Biochemist: The target is the ribosomal processing cysteine protease Prp from a Bacillota bacterium: MIEIKVKRDNKGNPVNIEIQGHALFAPHGNDIVCAAVSVLTQTIIFALEDLVGLKLPVKMEEGYLLIAPPAKMGKEQEEKCHLLLETMLLGLEETAKAYPRYILFKD

The starting nanobody, numbered sequentially like the target, is: QVQLQESGGGLVQAGGSLRLSCVASGRIPMGFPMVWFRQAPGKERKFVAAILFFFTDYAESVKGRFTISRDNAKNTVHLQMNSLKPEDTAVYYCHSWDFLSGEDYWGKGTQVTVSS

The predicted pose of the binder on its target:
């Protein structure tokens, strides 16, 4: 199972997104649930770097991904970063609705 | 088309380590897993490990001993093989899949020989 934890500030903006585990939908690189999560997360990380010019601190280990935007950003970068992160979370939430036994949002 | 080239095989004593590399000729799409297989003489090709971004998968026989990793900047996947056993002796193949065509792509393989 993939577990997703989102911490938000008092304005509702995501400040910490933690994704861990494995869907175990299918073996040997045929796991479409892991593929969906992989593309959603990589696309947004890539977009933040290439399109927004914001290099995110990303902590990555086997079965673990932590996305934490920096506390200080330019105002325009901040707006774009929050939009992109909410877009990623929208996609992850829709994937969880499609595969409720494989993805769980916690807290 | 993606072409795959393995390297890092060789002869090693039991308990030793090797690090295999698989270099792809082009950018690997974000949704493509990279997979290691191995084939011992006279046996079927068997799954070893797979990586897709931060998701990894291992055959039970190599869990805790082998680690798969990916260097996207170099289009390279690595297999760190520790605590090697004679049963790990095989030709190791790197594998990728073209989702649109349904074609499998295999490297030529690299020989790993573990002596007791």
């Amino acid at each position: 199972m993939i577990e997703i934890k989102v911490k938000r500030d008092n304005k509702g903006n995501p400040v910490n997104i933690e994704i861990q585990g494995h869907a175990l939908f299918a073996p040997h690189g045929n796991d479409i649930v892991c593929a969906a999560v992989s593309v959603l997360t990589q696309t947004i990380i890539f977009a933040l770097e290439d399109l927004v010019g914001l290099k995110l601190p990303v902590k990555m280990e086997e079965g673990y991904l932590l996305i934490a935007p920096p506390a200080k950003m330019g105002k325009e970068q901040e707006e774009k970063c929050h939009l992109l992160l909410e877009t990623m979370l929208l996609g992850l939430e829709e994937t969880a609705k499609a595969y409720p036994r494989y993805i769980l949002f916690k807290d | 088309q993606v072409q795959l080239q393995e390297s890092g095989g060789g002869l090693v004593q039991a308990g030793g380590s090797l690090r295999l590399s698989c270099v792809a000729s082009g950018r690997i799409p974000m949704g493509f897993p990279m997979v290691w297989f191995r084939q011992a003489p006279g046996k079927e090709r068997k799954f070893v490990a797979a990586i897709l971004f931060f998701f990894t998968d291992y055959a039970e026989s190599v869990k805790g001993r082998f680690t798969i990793s990916r260097d996207n900047a170099k289009n390279t996947v690595h297999l760190q093989m520790n605590s090697l056993k004679p049963e790990d002796t095989a030709v190791y193949y790197c594998h990728s899949w073209d989702f649109l065509s349904g074609e499998d792509y295999w490297g030529k393989g690299t020989q790993v020989t573990v002596s007791s």

Structural biologist: The structures and binding effects, however plausible, are computed rather than measured.

Biochemist: Does binding survive the nanobody mutations G31A and F55E intact?

Structural biologist: No, it is predicted to weaken drastically, with no reliable pose. In the parent sequence, G31 in CDR1 grazes target A35 and V39, while F55 in CDR2 packs against target I2, H22, C34 and V37. Burying a charge in that largely nonpolar pocket is probably costly, though the alanine may contribute.

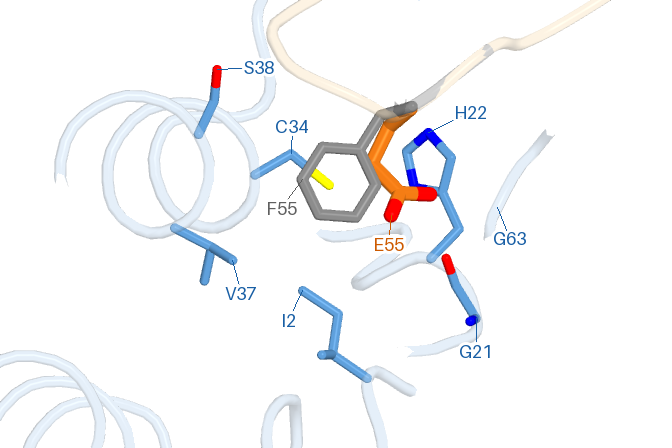
F55E laid onto the earlier pose near target I2, H22, C34 and V37, with the old side chain gray, the new one orange and target residues blue. Throughout, dashed lines are the polar contacts of just the one model drawn; some don't hold up in repeat predictions, and the text doesn't count them.

Biochemist: Determine whether binding rises after F55Q.

Structural biologist: No, it falls steeply in the prediction, again without a dependable pose. Glutamine is neutral and this mutation stands alone, which suggests the pocket needs the ring's hydrophobic bulk.

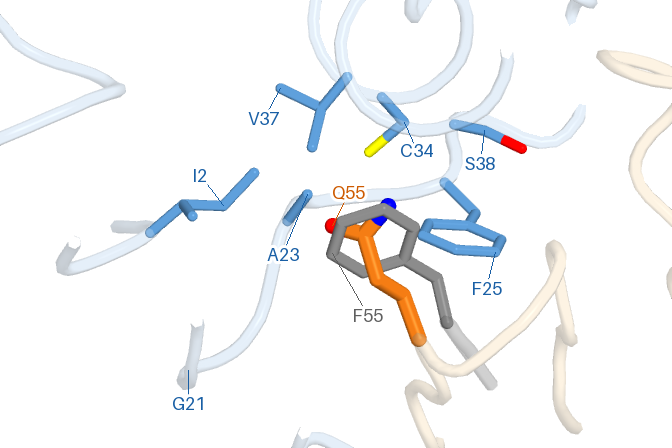
F55Q beside target I2, G21, C34 and V37.

Biochemist: Up, down, or flat: binding after M30F and W97Y?

Structural biologist: Up, as modelled, so this becomes the parent sequence. In CDR1, F30 keeps methionine's contacts with the target helix at Q42, T43 and F46, reaches V39, and adds a backbone hydrogen bond to S38. In CDR3, W97 has no consistent contact, whereas Y97 hydrogen-bonds to target N30 and the G29 backbone. Either gain could be responsible.

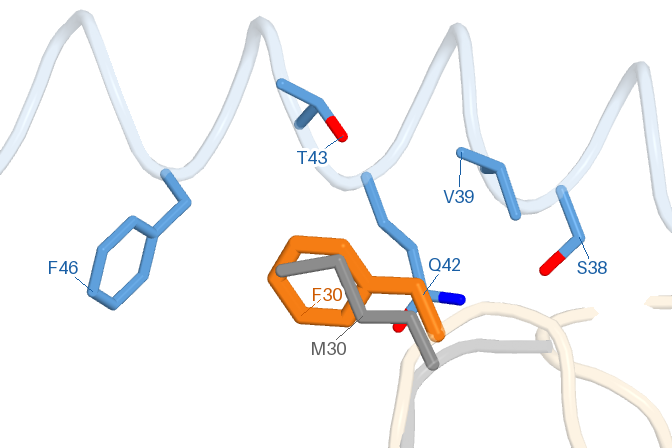
M30F with target S38, V39, Q42, T43 and F46.

Biochemist: Predict the consequence of F30Y and F99S for target engagement.

Structural biologist: Probably weaker engagement. Y30 keeps the packing and trades the backbone hydrogen bond to target S38 for a bond to T43. In CDR3, the small, polar S99 gives up phenylalanine's contacts with target N30 and A35. That lost packing is a plausible cause, but neither mutation is isolated.

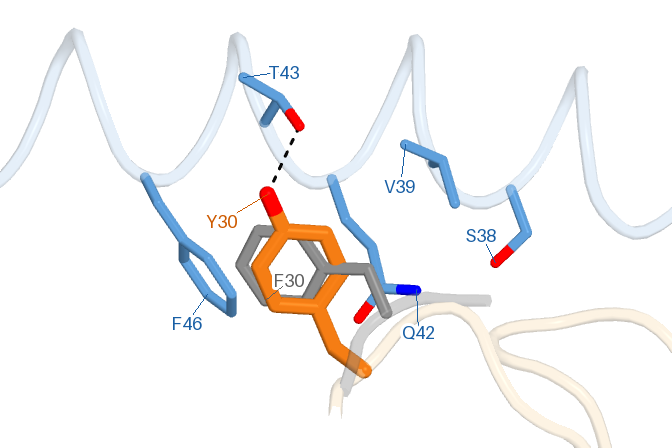
F30Y near target V39, Q42, T43 and F46.

Biochemist: Does the F54I variant retain less affinity than the parent sequence?

Structural biologist: No, it is predicted to retain about the same, and the parent stays. In CDR2, I54 keeps the backbone hydrogen bond to target G63 and packs on M60 and Y64, but loses I19 and L65. The nanobody's Y58 also releases target E62. The ring seems dispensable when another hydrophobe preserves the backbone pairing.

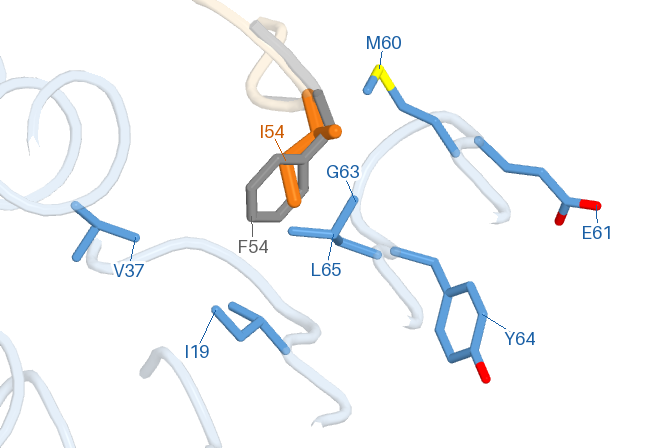
F54I among target I19, M60, G63, Y64 and L65.

Biochemist: Does binding survive F30Y, F53I and F99H intact?

Structural biologist: No, predicted binding collapses, and no convincing pose emerges. The parent's F53, in CDR2, bridges target helix residues S38, Q42 and I45 to strand residues M60 and L65. Isoleucine may be too short for that, but the rings at nanobody positions 30 and 99 change too, so the cause is unresolved.

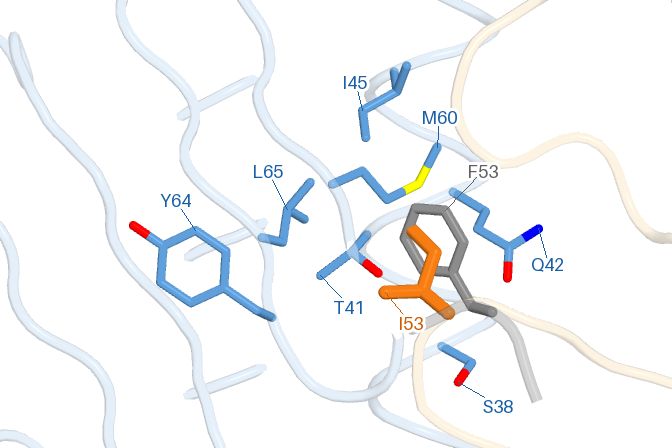
F53I near target S38, Q42, I45, M60 and L65.

Biochemist: Determine whether binding rises after F99Y.

Structural biologist: No, it stays essentially flat in the prediction, and F99 is kept. Tyrosine only brushes target G29 and N30, where phenylalanine packs on N30 and A35. Those particular ring contacts seem to add little.

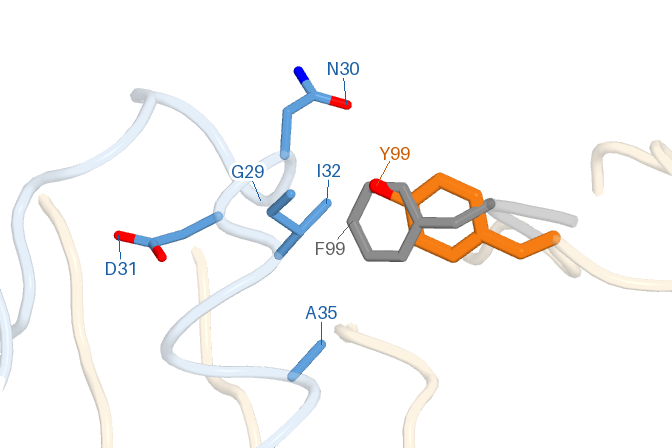
F99Y beside target G29, N30 and A35.

Biochemist: Up, down, or flat: binding after F53Y?

Structural biologist: Flat, as computed, so F53 stays. Tyrosine still packs against target S38, Q42, M60 and L65, losing only I45. The site apparently accepts the hydroxyl without rewarding it.

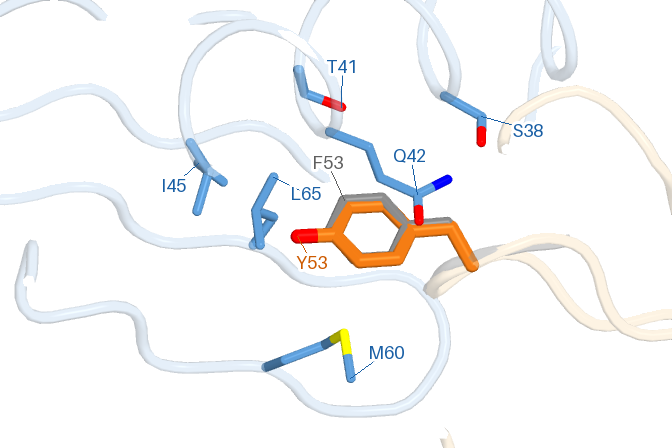
F53Y among target S38, Q42, I45, M60 and L65.

Biochemist: Predict the consequence of F30S and D57L for target engagement.

Structural biologist: Probably much weaker engagement, with no trustworthy pose. Serine cannot cover target V39, Q42, T43 and F46 as F30 does. In CDR2, leucine cannot reproduce the side-chain hydrogen bonding of D57, which engages target H28. Either loss might suffice.

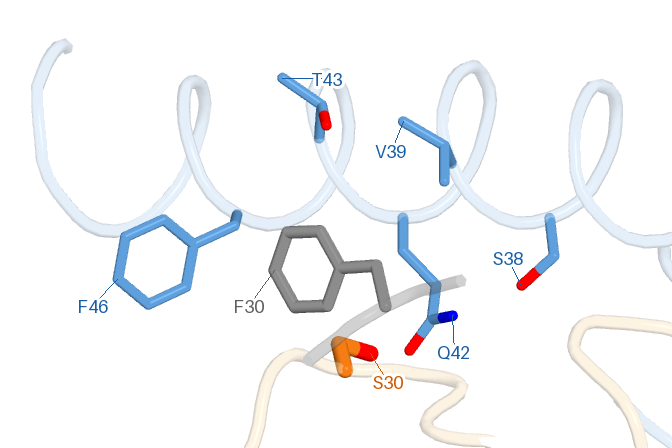
F30S laid onto the earlier pose near target V39, Q42, T43 and F46.

Biochemist: Does the variant with F54L and F99Q retain less affinity than the parent sequence?

Structural biologist: Yes, far less is expected, and its placement is uncertain. Leucine may fit between target I19, M60 and L65 differently from phenylalanine or isoleucine, and glutamine brings a polar group toward target A35. Both positions tolerate other substitutions, so the old contacts don't explain so large a drop.

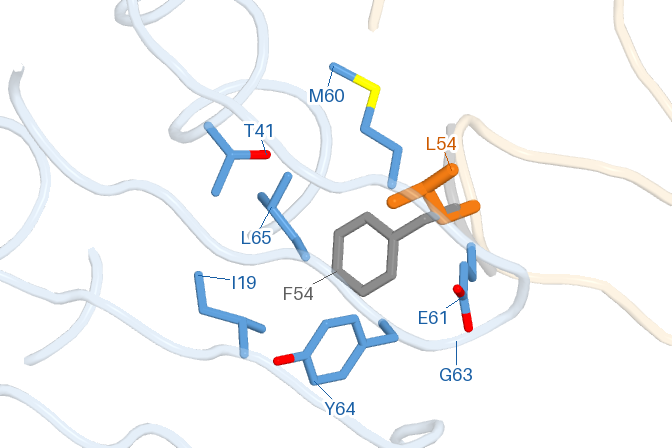
F54L near target I19, M60, G63, Y64 and L65.

Biochemist: Does binding survive F99V intact?

Structural biologist: Yes, and it is predicted to improve, making this the parent sequence. Valine leaves target N30 and packs on D31, I32 and A35, at the start of the helix. The nanobody's F47 and A50 now meet target F25, and its L52 meets L24, while contacts with target H22, H28 and G29 lapse. A compact hydrophobe may let this target loop settle more favorably.

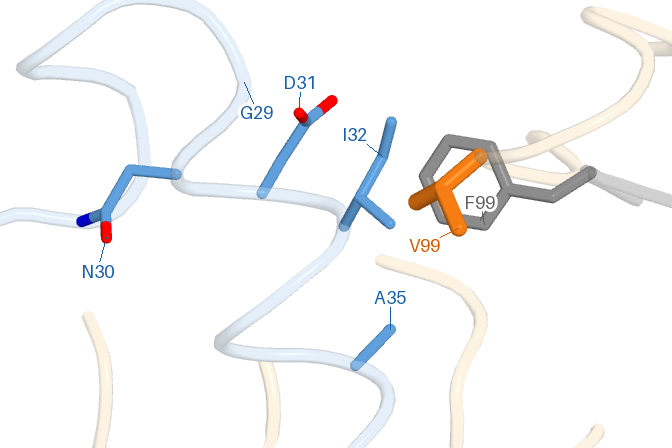
F99V with target N30, D31, I32 and A35.

Biochemist: Determine whether binding rises after F32N, F54I and L100F.

Structural biologist: Yes, it rises in the model, and all three carry forward. Nanobody position 32, in CDR1, has no lasting contact either way. I54 now matches phenylalanine's contacts, including target I19 and L65. In CDR3, F100 packs on target A35, where leucine only skims I32. The nanobody's T56 also gains a hydrogen bond to target E62, while its F30 loses one to Q42. F54I alone is neutral in an earlier parent, so the added CDR3 packing is a reasonable but unproven explanation.

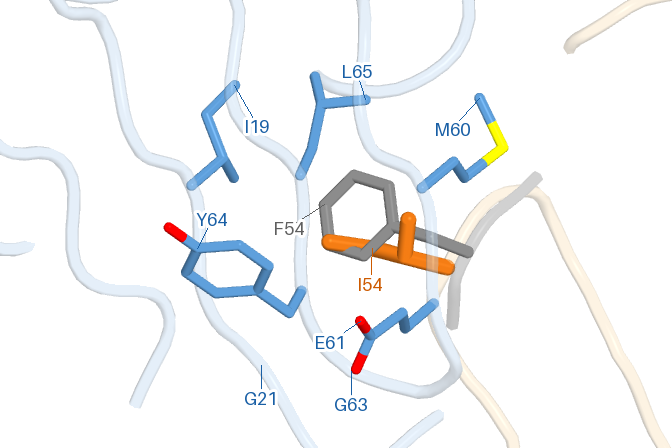
F54I beside target I19, M60, G63, Y64 and L65.

Biochemist: Up, down, or flat: binding after G31L?

Structural biologist: Sharply down, the prediction says, with no credible pose. Glycine lies just against target A35 and V39. Leucine probably needs more room than that helix face allows, or distorts CDR1.

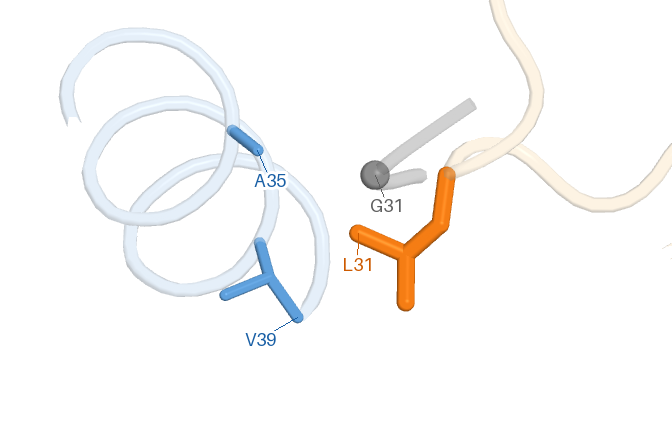
G31L next to target A35 and V39.

Biochemist: Predict the consequence of I54F and Y58F for target engagement.

Structural biologist: Probably weaker engagement. F54 touches the same target residues as isoleucine. In CDR2, F58 still packs on target E62 but lacks the hydroxyl that bonds to it. That could matter, although the earlier F54I variant loses this bond at no apparent cost, so the cause remains open.

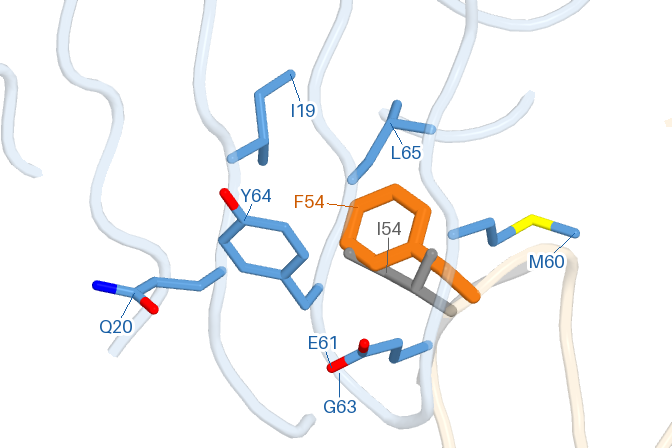
I54F among target I19, M60, G63, Y64 and L65.

Biochemist: Does the variant with G31A and T56I retain less affinity than the parent sequence?

Structural biologist: Yes, it is predicted to retain far less. A31, like glycine, hardly touches target A35 and V39. In CDR2, I56 packs on target E62 but loses threonine's hydrogen bond. The nanobody's F30, F47 and L52 also lose contact with target T43, F25 and L24, respectively, suggesting a wider loosening.

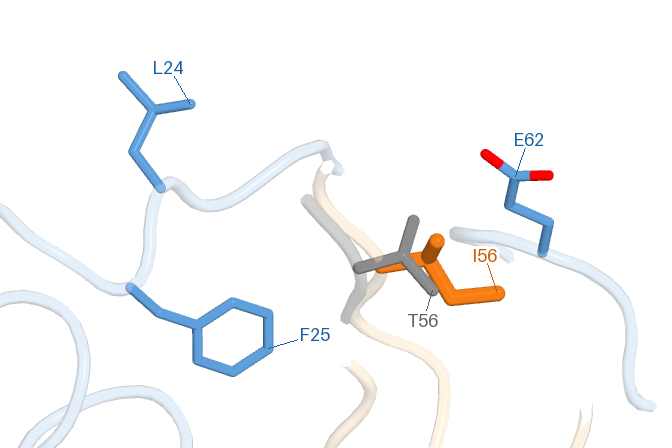
T56I near target L24, F25 and E62.

Biochemist: Does binding survive T56I alone intact?

Structural biologist: Yes, essentially intact in the prediction, and the parent stays. Nanobody positions 56 and 58 both lose their hydrogen bonds to target E62, though I56 still packs there and neighboring D57 reaches target A23. These bonds look expendable, so the previous drop probably involves G31A, alone or together with T56I.

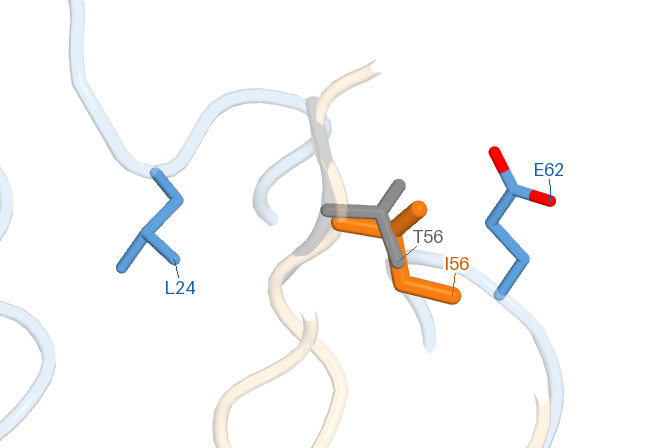
T56I beside target L24 and E62.

Biochemist: Determine whether binding rises after G31A and V99P.

Structural biologist: Yes, predicted binding rises, and this becomes the parent sequence. A31 still only grazes target A35 and V39. P99 touches target D31, I32 and A35 more lightly than valine, while its neighbor F100 gains target I32. Proline may hold CDR3 in a useful shape, but the contacts don't settle which mutation helps. The effect of alanine appears to depend on its surroundings.

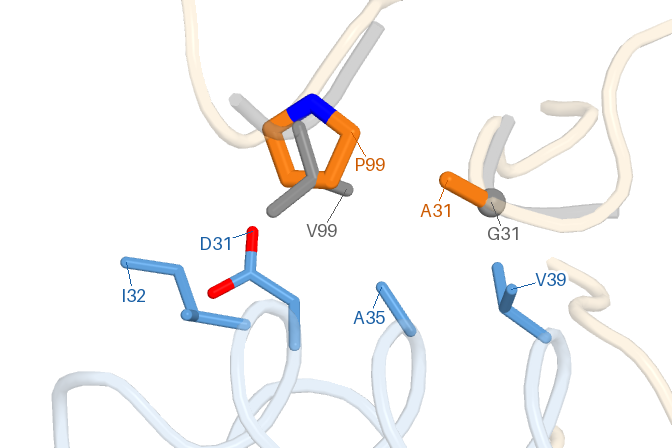
V99P and G31A with target D31, I32, A35 and V39.

Biochemist: Up, down, or flat: binding after P33V?

Structural biologist: Up, as computed, and the mutation is kept. In CDR1, proline scarcely reaches target L24, whereas valine packs on F25. In CDR3, P99 settles onto target A35 and F100 reaches A36. Valine probably extends the hydrophobic patch around F25, and releasing proline's backbone constraint may help too.

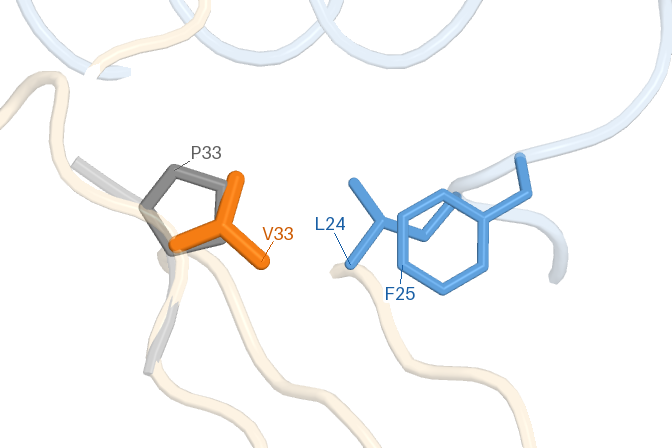
P33V near target L24 and F25.

Biochemist: Predict the consequence of I51P and P99S for target engagement.

Structural biologist: Probably much weaker engagement, without a reliable pose. I51 has only a glancing contact with target L24, but proline there removes a backbone hydrogen-bond donor and could deform CDR2. Serine gives up P99's nonpolar surface against target D31, I32 and A35. Their shares cannot be separated.

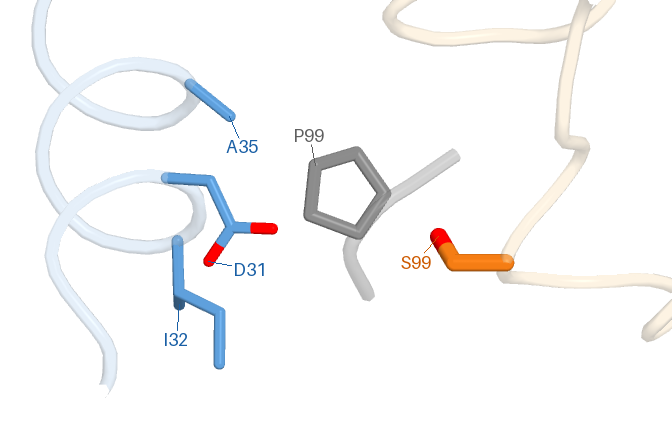
P99S laid onto the earlier pose near target D31, I32 and A35.

Biochemist: Which design comes out best overall?

Structural biologist: The P33V variant, with a confidently modelled interface and far better predicted binding than the start. It carries M30F, G31A, F32N, P33V, F54I, W97Y, F99P and L100F: QVQLQESGGGLVQAGGSLRLSCVASGRIPFANVMVWFRQAPGKERKFVAAILFIFTDYAESVKGRFTISRDNAKNTVHLQMNSLKPEDTAVYYCHSYDPFSGEDYWGKGTQVTVSS

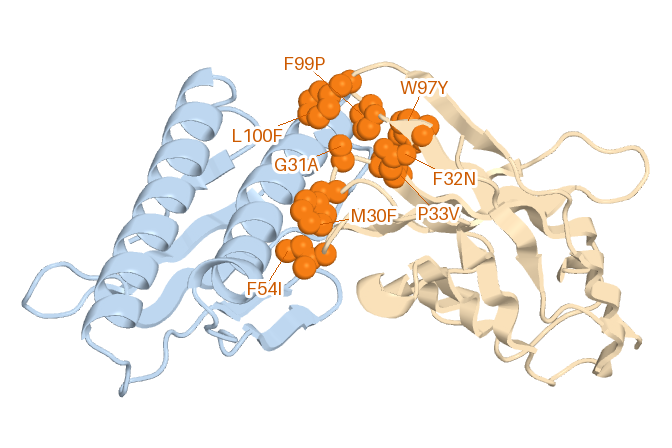
The final complex, with the target pale blue, the nanobody pale orange and side chains that differ from the start as orange spheres.

Biochemist: What does this target want from a binder?

Structural biologist: The predictions favor a hydrophobic CDR2 core. That means nanobody L52 against target L24, C34 and A35, an aromatic at 53 between the helix and M60, isoleucine or phenylalanine at 54 with its backbone paired to target G63, and F55 in the pocket by target I2, C34 and V37.

Around that core, they favor nanobody F30 on target V39, Q42 and T43, and V33 joining F47 and A50 on target F25. A compact, nonpolar valine or proline at 99 suits the start of the target helix, with F100 alongside. The nanobody's D57 hydrogen-bonds to the backbone of target L24 and F25, and its Y97 to target D31, while the bonds to target E62 seem more negotiable.

The predictions most clearly disfavor polar replacements for nanobody F55 and a bulky residue at 31, where even alanine depends on context. Serine at 30, isoleucine at 53, leucine at 54 or 57, proline at 51, and serine, glutamine or histidine at 99 also call for caution, though each appears only alongside other mutations.